The target is a DUF305 domain-containing protein from Caballeronia, or possibly one domain of it.

Target sequence: MSKKLSSKMCAAIAAGVVSASLTNAAFAQQPASSPMPGMKMGKESPSGKNPSSQAFMQGRSDMMQHMDVPLTGDADKDFIAGMIPHHQGAIEMAKIELKYGKDPQARKMAENIVAEQKKEIVEMKKWQEKRGVK

Starting binder sequence: SETERIIAELRDLRDQVQEFKDSGSDDKDLLDDLIDQAVELSDQAQALYNAIMAEIDSAPDPNSPYGVAMYLDTRLMTALKIQIFDILDELLS

Co-folded model of the target and the binder:
């Protein structure tokens, strides 16, 4: 047990909270708790049938669609309006890594990406609110 | 500990935000106060993250049980920041 800091909290809370929160938020909300059978099945080849590949393809498609916002001719407004959905797409890709990925370093990068990108989205939305951009 | 305080304050903040939303209140002063509390709490989590990272960077063995525990603490702070930013996004919606 750590003497001064929250080491006791780290062992129990960090692993459970981070994994559960990010997985539930990603896109497998209440996923029947079944394993990923398609991931372990002997699929012929990566033709887009793999669950993680499907998730990444859908995420890329959704991001491109949401980034296609009308341009106003004001570079500041257009930058912020496009960067919010760009960041949302990056968060979606990070959540896909947290659902399907196994590498500890890649998963930690994904966790950090979710936190930092959400922070920037908040800052960008505050910028819009202060200027009455709705 | 400071971590336990942040967790407790985050829980209290979530309860207040839920009550604000359930009431249908238009109280802009209360909304701004909730936003300010969330921002302050996120800054505290970030400051604790930074302090732990500085300790990790100065430690002789980051792979020791103590070093691993400190890295797990940084992952906890990241998870807390994510929850706080979700609250802020709700309040700004």
């Amino acid at each position: 047990m750590s003497k001064k800091l929250s080491s006791k909290m780290c062992a129990a809370i960090a692993a459970g909270v981070v994994s559960a929160s990010l997985t539930n938020a990603a896109f497998a909300q209440q996923p029947a708790s079944s394993p990923m059978p398609g991931m372990k099945m002997g699929k012929e080849s990566p033709s887009g049938k793999n669950p993680s590949s499907q998730a990444f393809m859908q995420g890329r498609s959704d991001m491109m669609q949401h980034m296609d916002v009308p341009l106003t001719g004001d570079a500041d407004k257009d930058f912020i309006a496009g960067m919010i959905p760009h960041h949302q797409g990056a968060i979606e890709m990070a959540k896909i890594e947290l659902k399907y990925g196994k590498d500890p370093q890649a998963r930690k990068m994904a966790e950090n990406i979710v936190a930092e990108q959400k922070k920037e989205i908040v800052e960008m939305k505050k910028w819009q609110e202060k200027r009455g951009v709705k | 500990s400071e971590t336990e305080r942040i967790i407790a304050e985050l829980r209290d903040l979530r309860d207040q935000v839920q009550e604000f939303k359930d009431s249908g209140s238009d109280d802009k002063d209360l909304l701004d106060d909730l936003i300010d509390q969330a921002v302050e709490l996120s800054d505290q989590a970030q400051a604790l993250y930074n302090a732990i990272m500085a300790e990790i960077d100065s430690a002789p063995d980051p792979n020791s049980p103590y070093g691993v525990a400190m890295y797990l603490d940084t992952r906890l702070m990241t998870a807390l920041k994510i929850q706080i930013f979700d609250i802020l996004d709700e309040l700004l919606s």

All structures and binding changes here are computed predictions, not laboratory measurements.

Are V to T at position 39, Y to H at 71, L to E at 76 and D to T at 89 tolerated together in the binder? Yes, and predicted affinity even improves. On helix 3, T89 rests against the target's K125 where D89 formed a salt bridge, and E76 gives up contact with the target's A14. H71 stays at the margin, as does T39 on helix 2. The binder resettles, bringing its D32 and I35 to the target's K126. No single swap can take the credit, and all four enter the template, the best design so far.

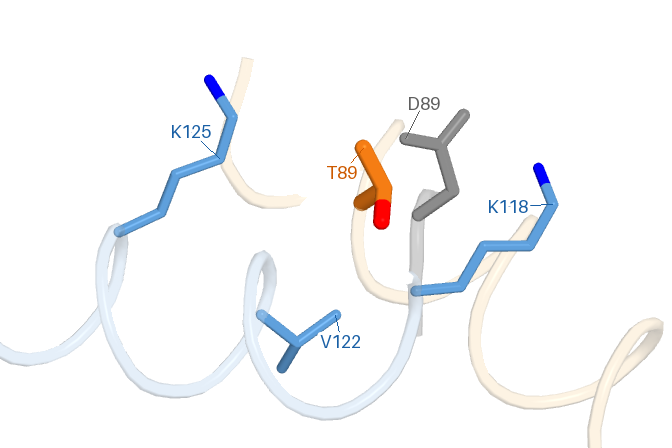
D to T at position 89 near the target's K118, V122 and K125, with the old binder overlaid on the new pose; old side chains are gray, new ones orange and target residues blue. These views use one predicted model apiece and draw its polar contacts as dashes; the text follows the consensus of the predictions, so the two can differ.

If we swap R to K at position 75, does the binder hold on any differently? Yes, its predicted hold is far weaker, with no reliable placement. R75, on helix 3, only grazes the target's K108 and E111, and lysine keeps its charge, so the contacts do not explain the drop.

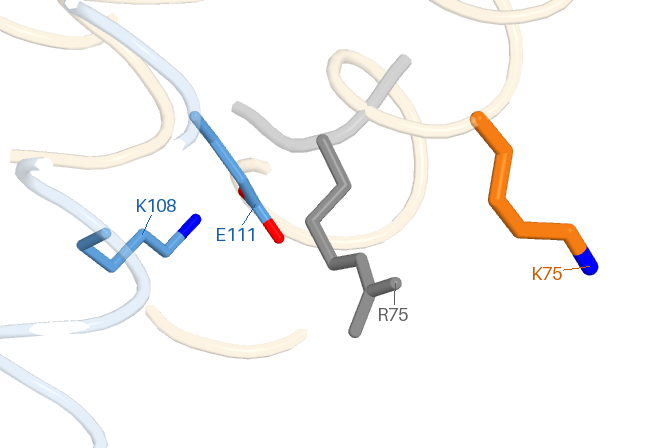
R to K at position 75, overlaid on the template's pose near the target's K108 and E111.

Is predicted binding gained or reduced with S to F at position 42, R to Y at 75, I to V at 82 and F to K at 85? Greatly reduced, and the complex becomes uncertain. In the template, I82 and F85 cover the target's helix from V114 to V122, and S42 meets its K119. Shrinking I82 and putting a positive charge beside the target's K118 and K119 could both hurt, but the swaps cannot be separated.

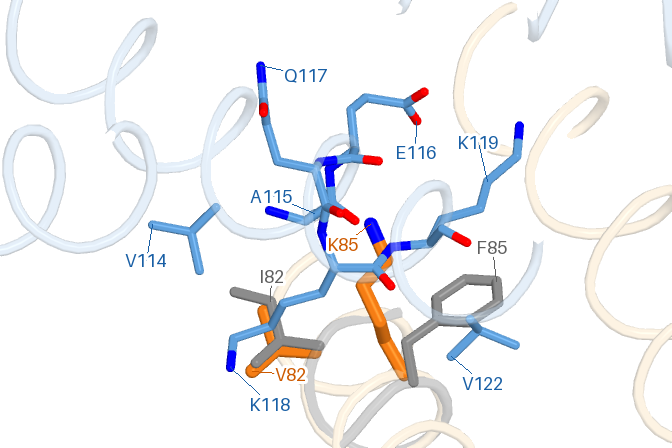
F to K at position 85 and I to V at 82, overlaid on the template's pose by the target's V114, A115, K118, K119 and V122.

Would I regret ordering E to D at position 40? Probably, since predicted binding is far worse and no convincing arrangement emerges. E40 has no lasting contact with the target. Aspartate suits helices less well than glutamate, which might unsettle helix 2, but the interface offers no explanation.

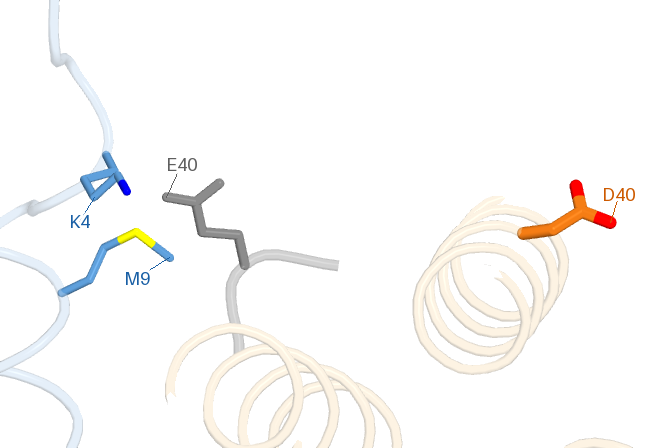
E to D at position 40, overlaid on the template's pose near the target's K4 and M9.

Are I to W at position 35 and S to Q at 42 tolerated? No, predicted affinity falls sharply, leaving the binder without a dependable position. On helix 2, I35 lies against the target's V122 and K126, and S42 against its K119. Both replacements are larger, so either may crowd the facing helix.

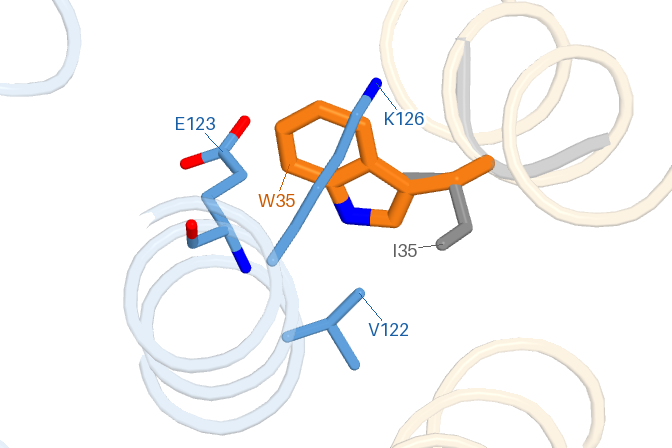
I to W at position 35, overlaid on the template's pose beside the target's V122, E123 and K126.

If we swap D to E at position 43, does the modelled grip change? Not really. This helix 2 residue forms a salt bridge with the target's K119 at either length. Glutamate also approaches the target's like-charged E123, and the binder's D32 loses its bridge to K126, at little apparent cost. The template keeps D43.

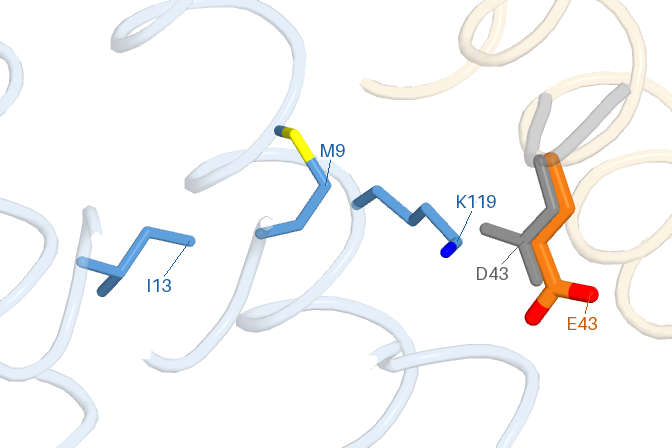
D to E at position 43, with the target's M9, I13 and K119.

Is binding gained or reduced with H to Y at position 71 and R to E at 75? Gained, by prediction. Where H71 only brushed the target's K108, Y71 lays its larger ring against the target's hydrophobic M9 and I13. E75 forms the salt bridge with K108 that a positive arginine could not, despite the target's acidic E111 nearby. The binder also moves, and either swap or both may be responsible. This mutant becomes the template.

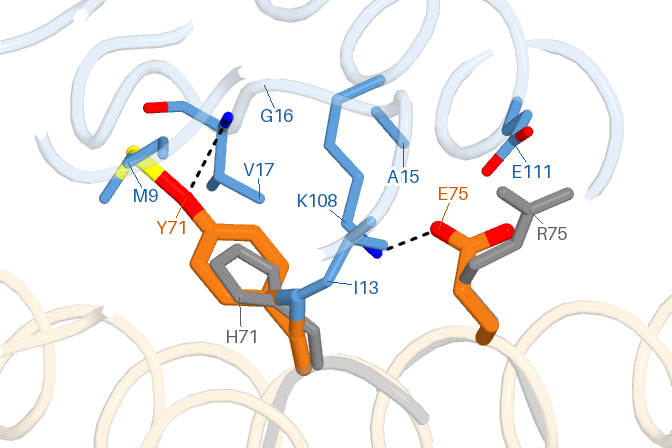
H to Y at position 71 and R to E at 75 near the target's M9, I13, K108 and E111, with the old binder overlaid on the new pose.

Is E to W at position 75 an order I'd regret? Probably, as computed binding is much worse. Tryptophan leans on the target's V17 and E111 but cannot keep the salt bridge to its K108. The binder repositions, and a new bridge from its K28 to the target's E129 does not compensate. In this template, pairing with K108 seems more useful than added bulk.

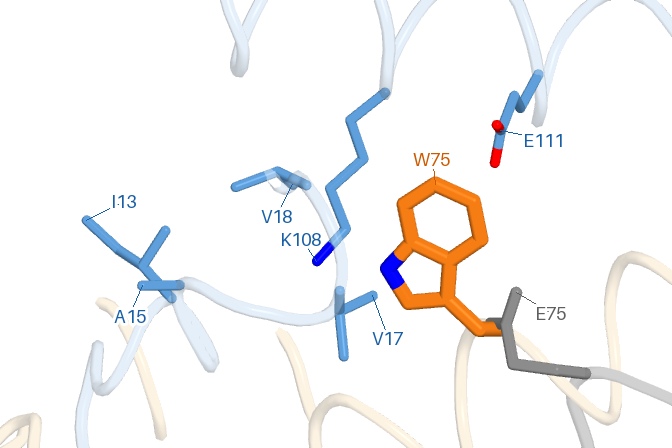
E to W at position 75, with the target's V17, K108 and E111.

Is P to D at position 62 tolerated? Yes, with predicted affinity about unchanged. P62 sits in a loop and only skims the target's K8, while aspartate finds no regular partner. So faint a contact appears dispensable, and the template stays as it is.

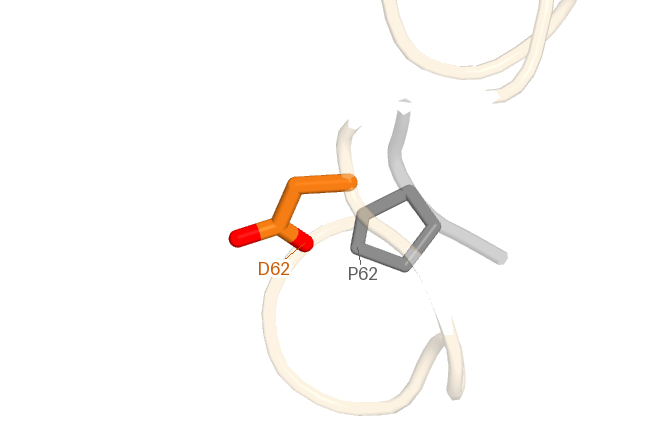
P to D at position 62, with the old binder overlaid on the new pose and no target residue close enough to draw.

If we swap Y to K at position 49, does the binder hold on differently? Yes, its modelled hold weakens. Y49, on helix 2, rests against the target's K108, whose long carbon stem can suit an aromatic ring. Lysine gains a hydrogen bond to the target's N112 but puts like charges together at K108, which probably costs more.

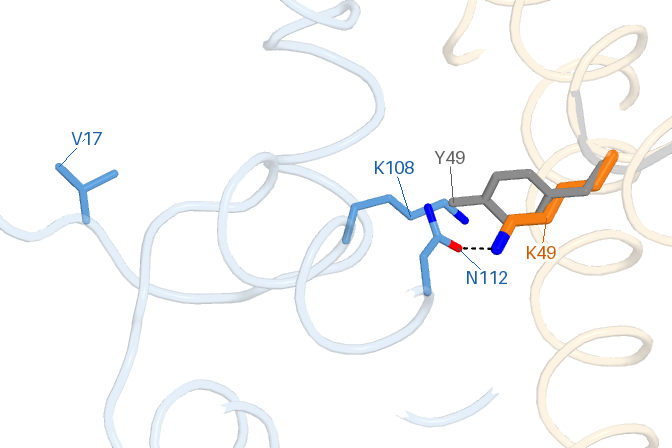
Y to K at position 49, with the target's V17, K108 and N112.

Is predicted binding gained or reduced with M to I at position 53, E to N at 75, T to R at 78 and K to R at 81? Reduced, by a wide margin. The binder relocates: R78 and R81 reach the target's K130 backbone and E129, whereas T78 met its E111 and K81 its A115 and E116. The binder's Y49, T74 and position 75 all let go of the target's K108, and position 53 stays out of steady contact. The new site seems a poor trade, though no one swap can be blamed.

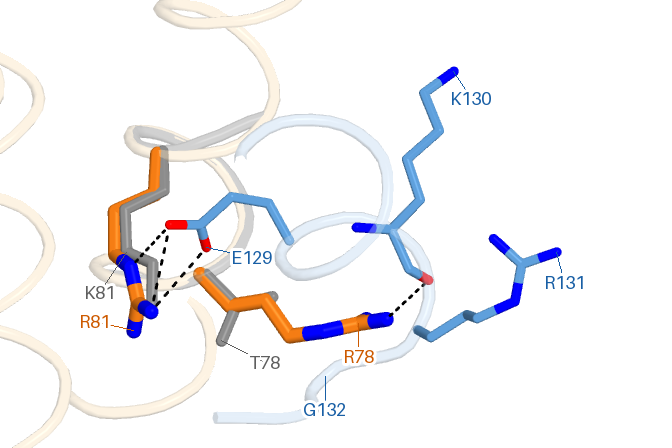
T to R at position 78 and K to R at 81 near the target's E129 and K130, with the old binder overlaid on the new pose.

Would I regret a mutant with A to S at position 59, L to F at 72, I to T at 82 and L to V at 92? Probably, because predicted binding collapses and the placement is unreliable. Binder residues A59 and L72 have little or no target contact. I82, however, covers the target's V114, A115 and K118, and L92 its V122 and K125, so smaller side chains there are plausible but unproven culprits.

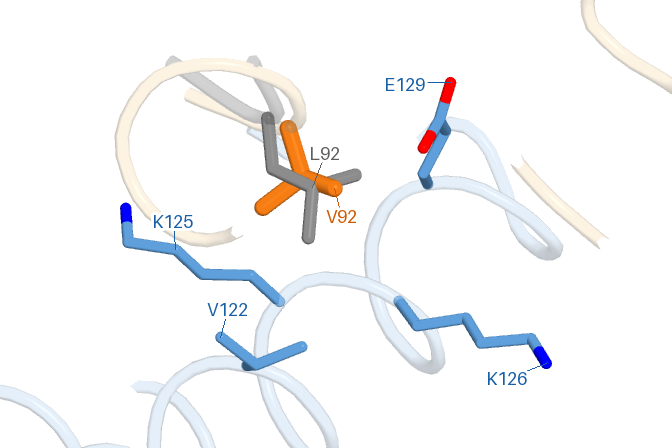
L to V at position 92, overlaid on the template's pose near the target's V122, K125 and K126.

Is L to A at position 92 tolerated on its own? No, much of the predicted affinity is lost, along with any trustworthy fit. Alanine is probably too short to cover the target's V122 and the stem of its K125 as leucine does. Hydrophobic reach at this end of helix 3 appears to matter.

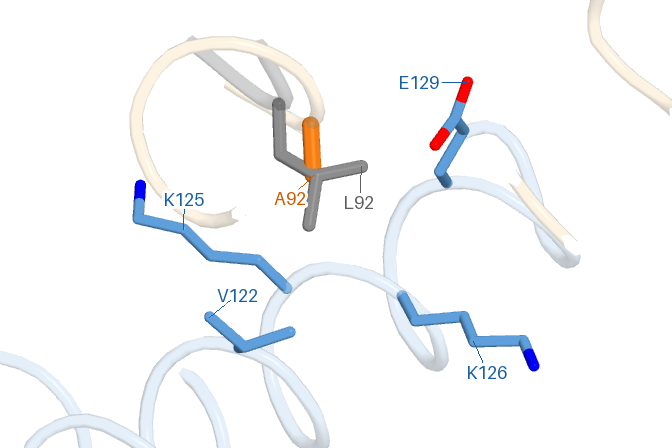
L to A at position 92, overlaid on the template's pose near the target's V122, K125 and K126.

If we swap T to V at position 39, does the hold change? Yes, the binder is predicted to hold on better. Both residues lie against the target's E123, but valine has a methyl in place of the hydroxyl, which may suit glutamate's carbon stem and steady helix 2. The binder's K28 also gains a salt bridge with the target's E129. This return to the starting residue joins the template.

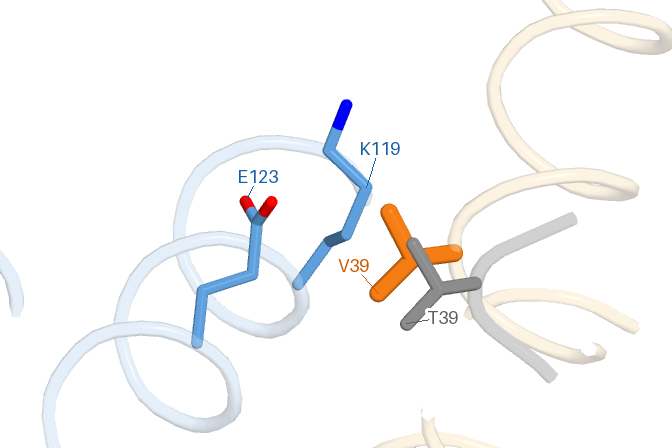
T to V at position 39, with the target's K119 and E123.

Is computed binding gained or reduced with N to G at position 63? Neither, it stays about level. This loop residue loses a faint touch with the target's M9, and the binder's K28 loses its bridge to the target's E129, suggesting that neither contributes much. The template keeps N63.

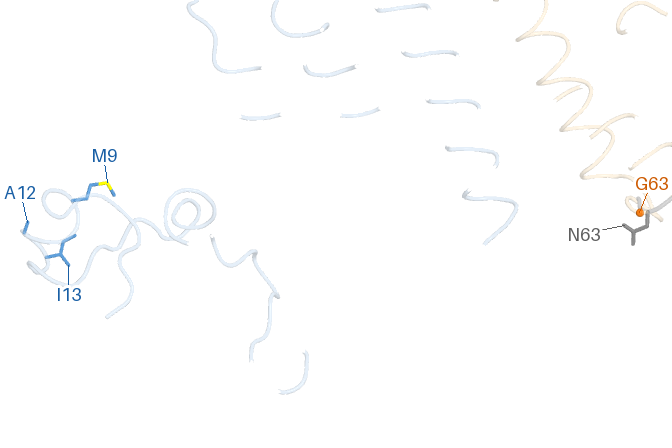
N to G at position 63, with the target's M9, A12 and I13.

Is K to Q at position 81 something I'd regret ordering? Probably, as predicted binding gets worse. K81, on helix 3, lies across the target's A115 and forms a salt bridge with its E116. Shorter, neutral glutamine merely brushes A115, and the binder shifts, so lysine's charge and reach both seem useful.

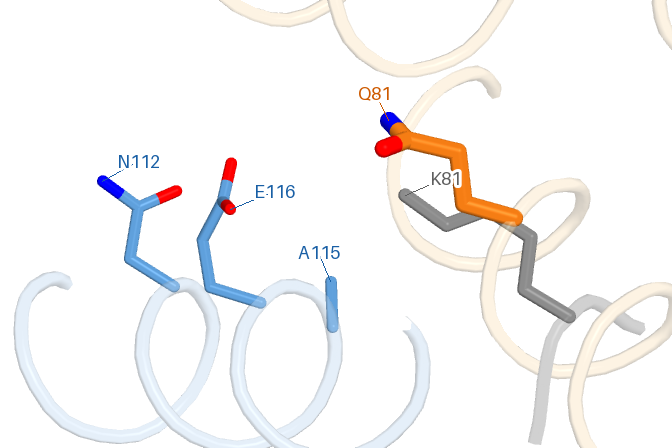
K to Q at position 81, with the target's N112, A115 and E116.

Are K to H at position 28, V to I at 39, D to L at 57 and N to G at 63 tolerated? Yes, predicted affinity is much the same. I39 meets the target's E123 as valine does, and position 57 stays clear of the target. H28 drops the bridge to the target's E129 and G63 the touch with its M9, again suggesting that these are optional. The template is unchanged.

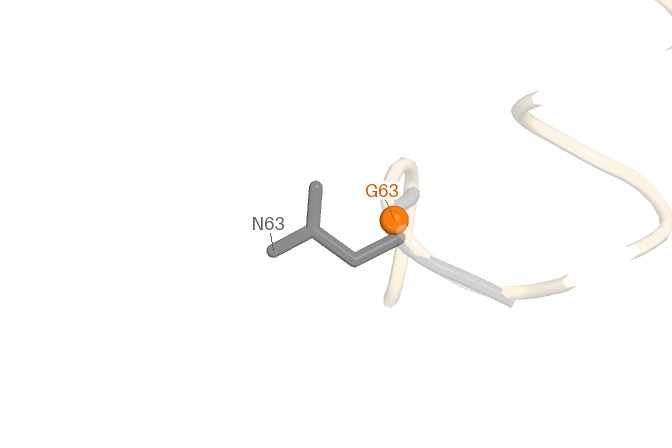
N to G at position 63, with the old binder overlaid on the new pose and no target residue close enough to draw.

The best design is the template made by T to V at position 39. It has a confidently modelled interface and far better predicted binding than the start, from which it differs by R to E at position 75, L to E at 76 and D to T at 89.

Its sequence: SETERIIAELRDLRDQVQEFKDSGSDDKDLLDDLIDQAVELSDQAQALYNAIMAEIDSAPDPNSPYGVAMYLDTEEMTALKIQIFDILTELLS

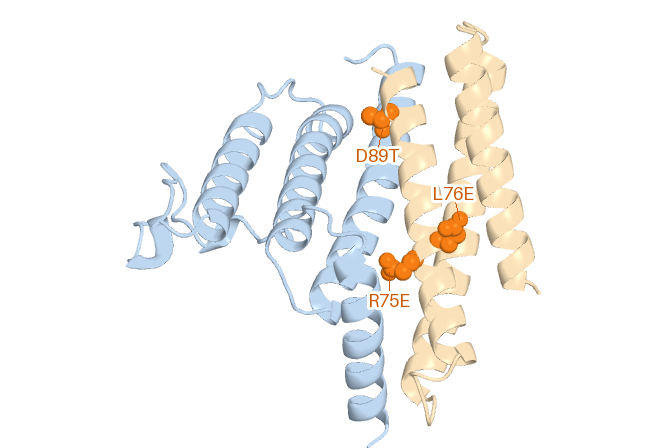
The final complex, with the target pale blue, the binder pale orange and side chains that differ from the start as orange spheres.

Against this target, the predictions favor a hydrophobic strip along the helix running from V114 to K126, supplied by the binder's I35, I82, F85, L88 and L92, with V or perhaps I at position 39. The binder's Y71 covers the target's I13 and A14, while Y49, T74 and E75 gather around the target's K108. Complementary charges line the strip: binder K81 faces target E116, D or E at 43 faces K119, D86 faces K118, and D32 and D36 face K126. Binder loop positions 62 and 63 look forgiving.

The predictions argue against shrinking L92, neutralizing K81, putting lysine at 49 or 75, or putting tryptophan at 75. Extra bulk at 35 and 42 is suspect, though tested only in combination. Even swaps that look conservative need checking, since E to D at position 40 is predicted to be costly where the binder has no steady contact with the target.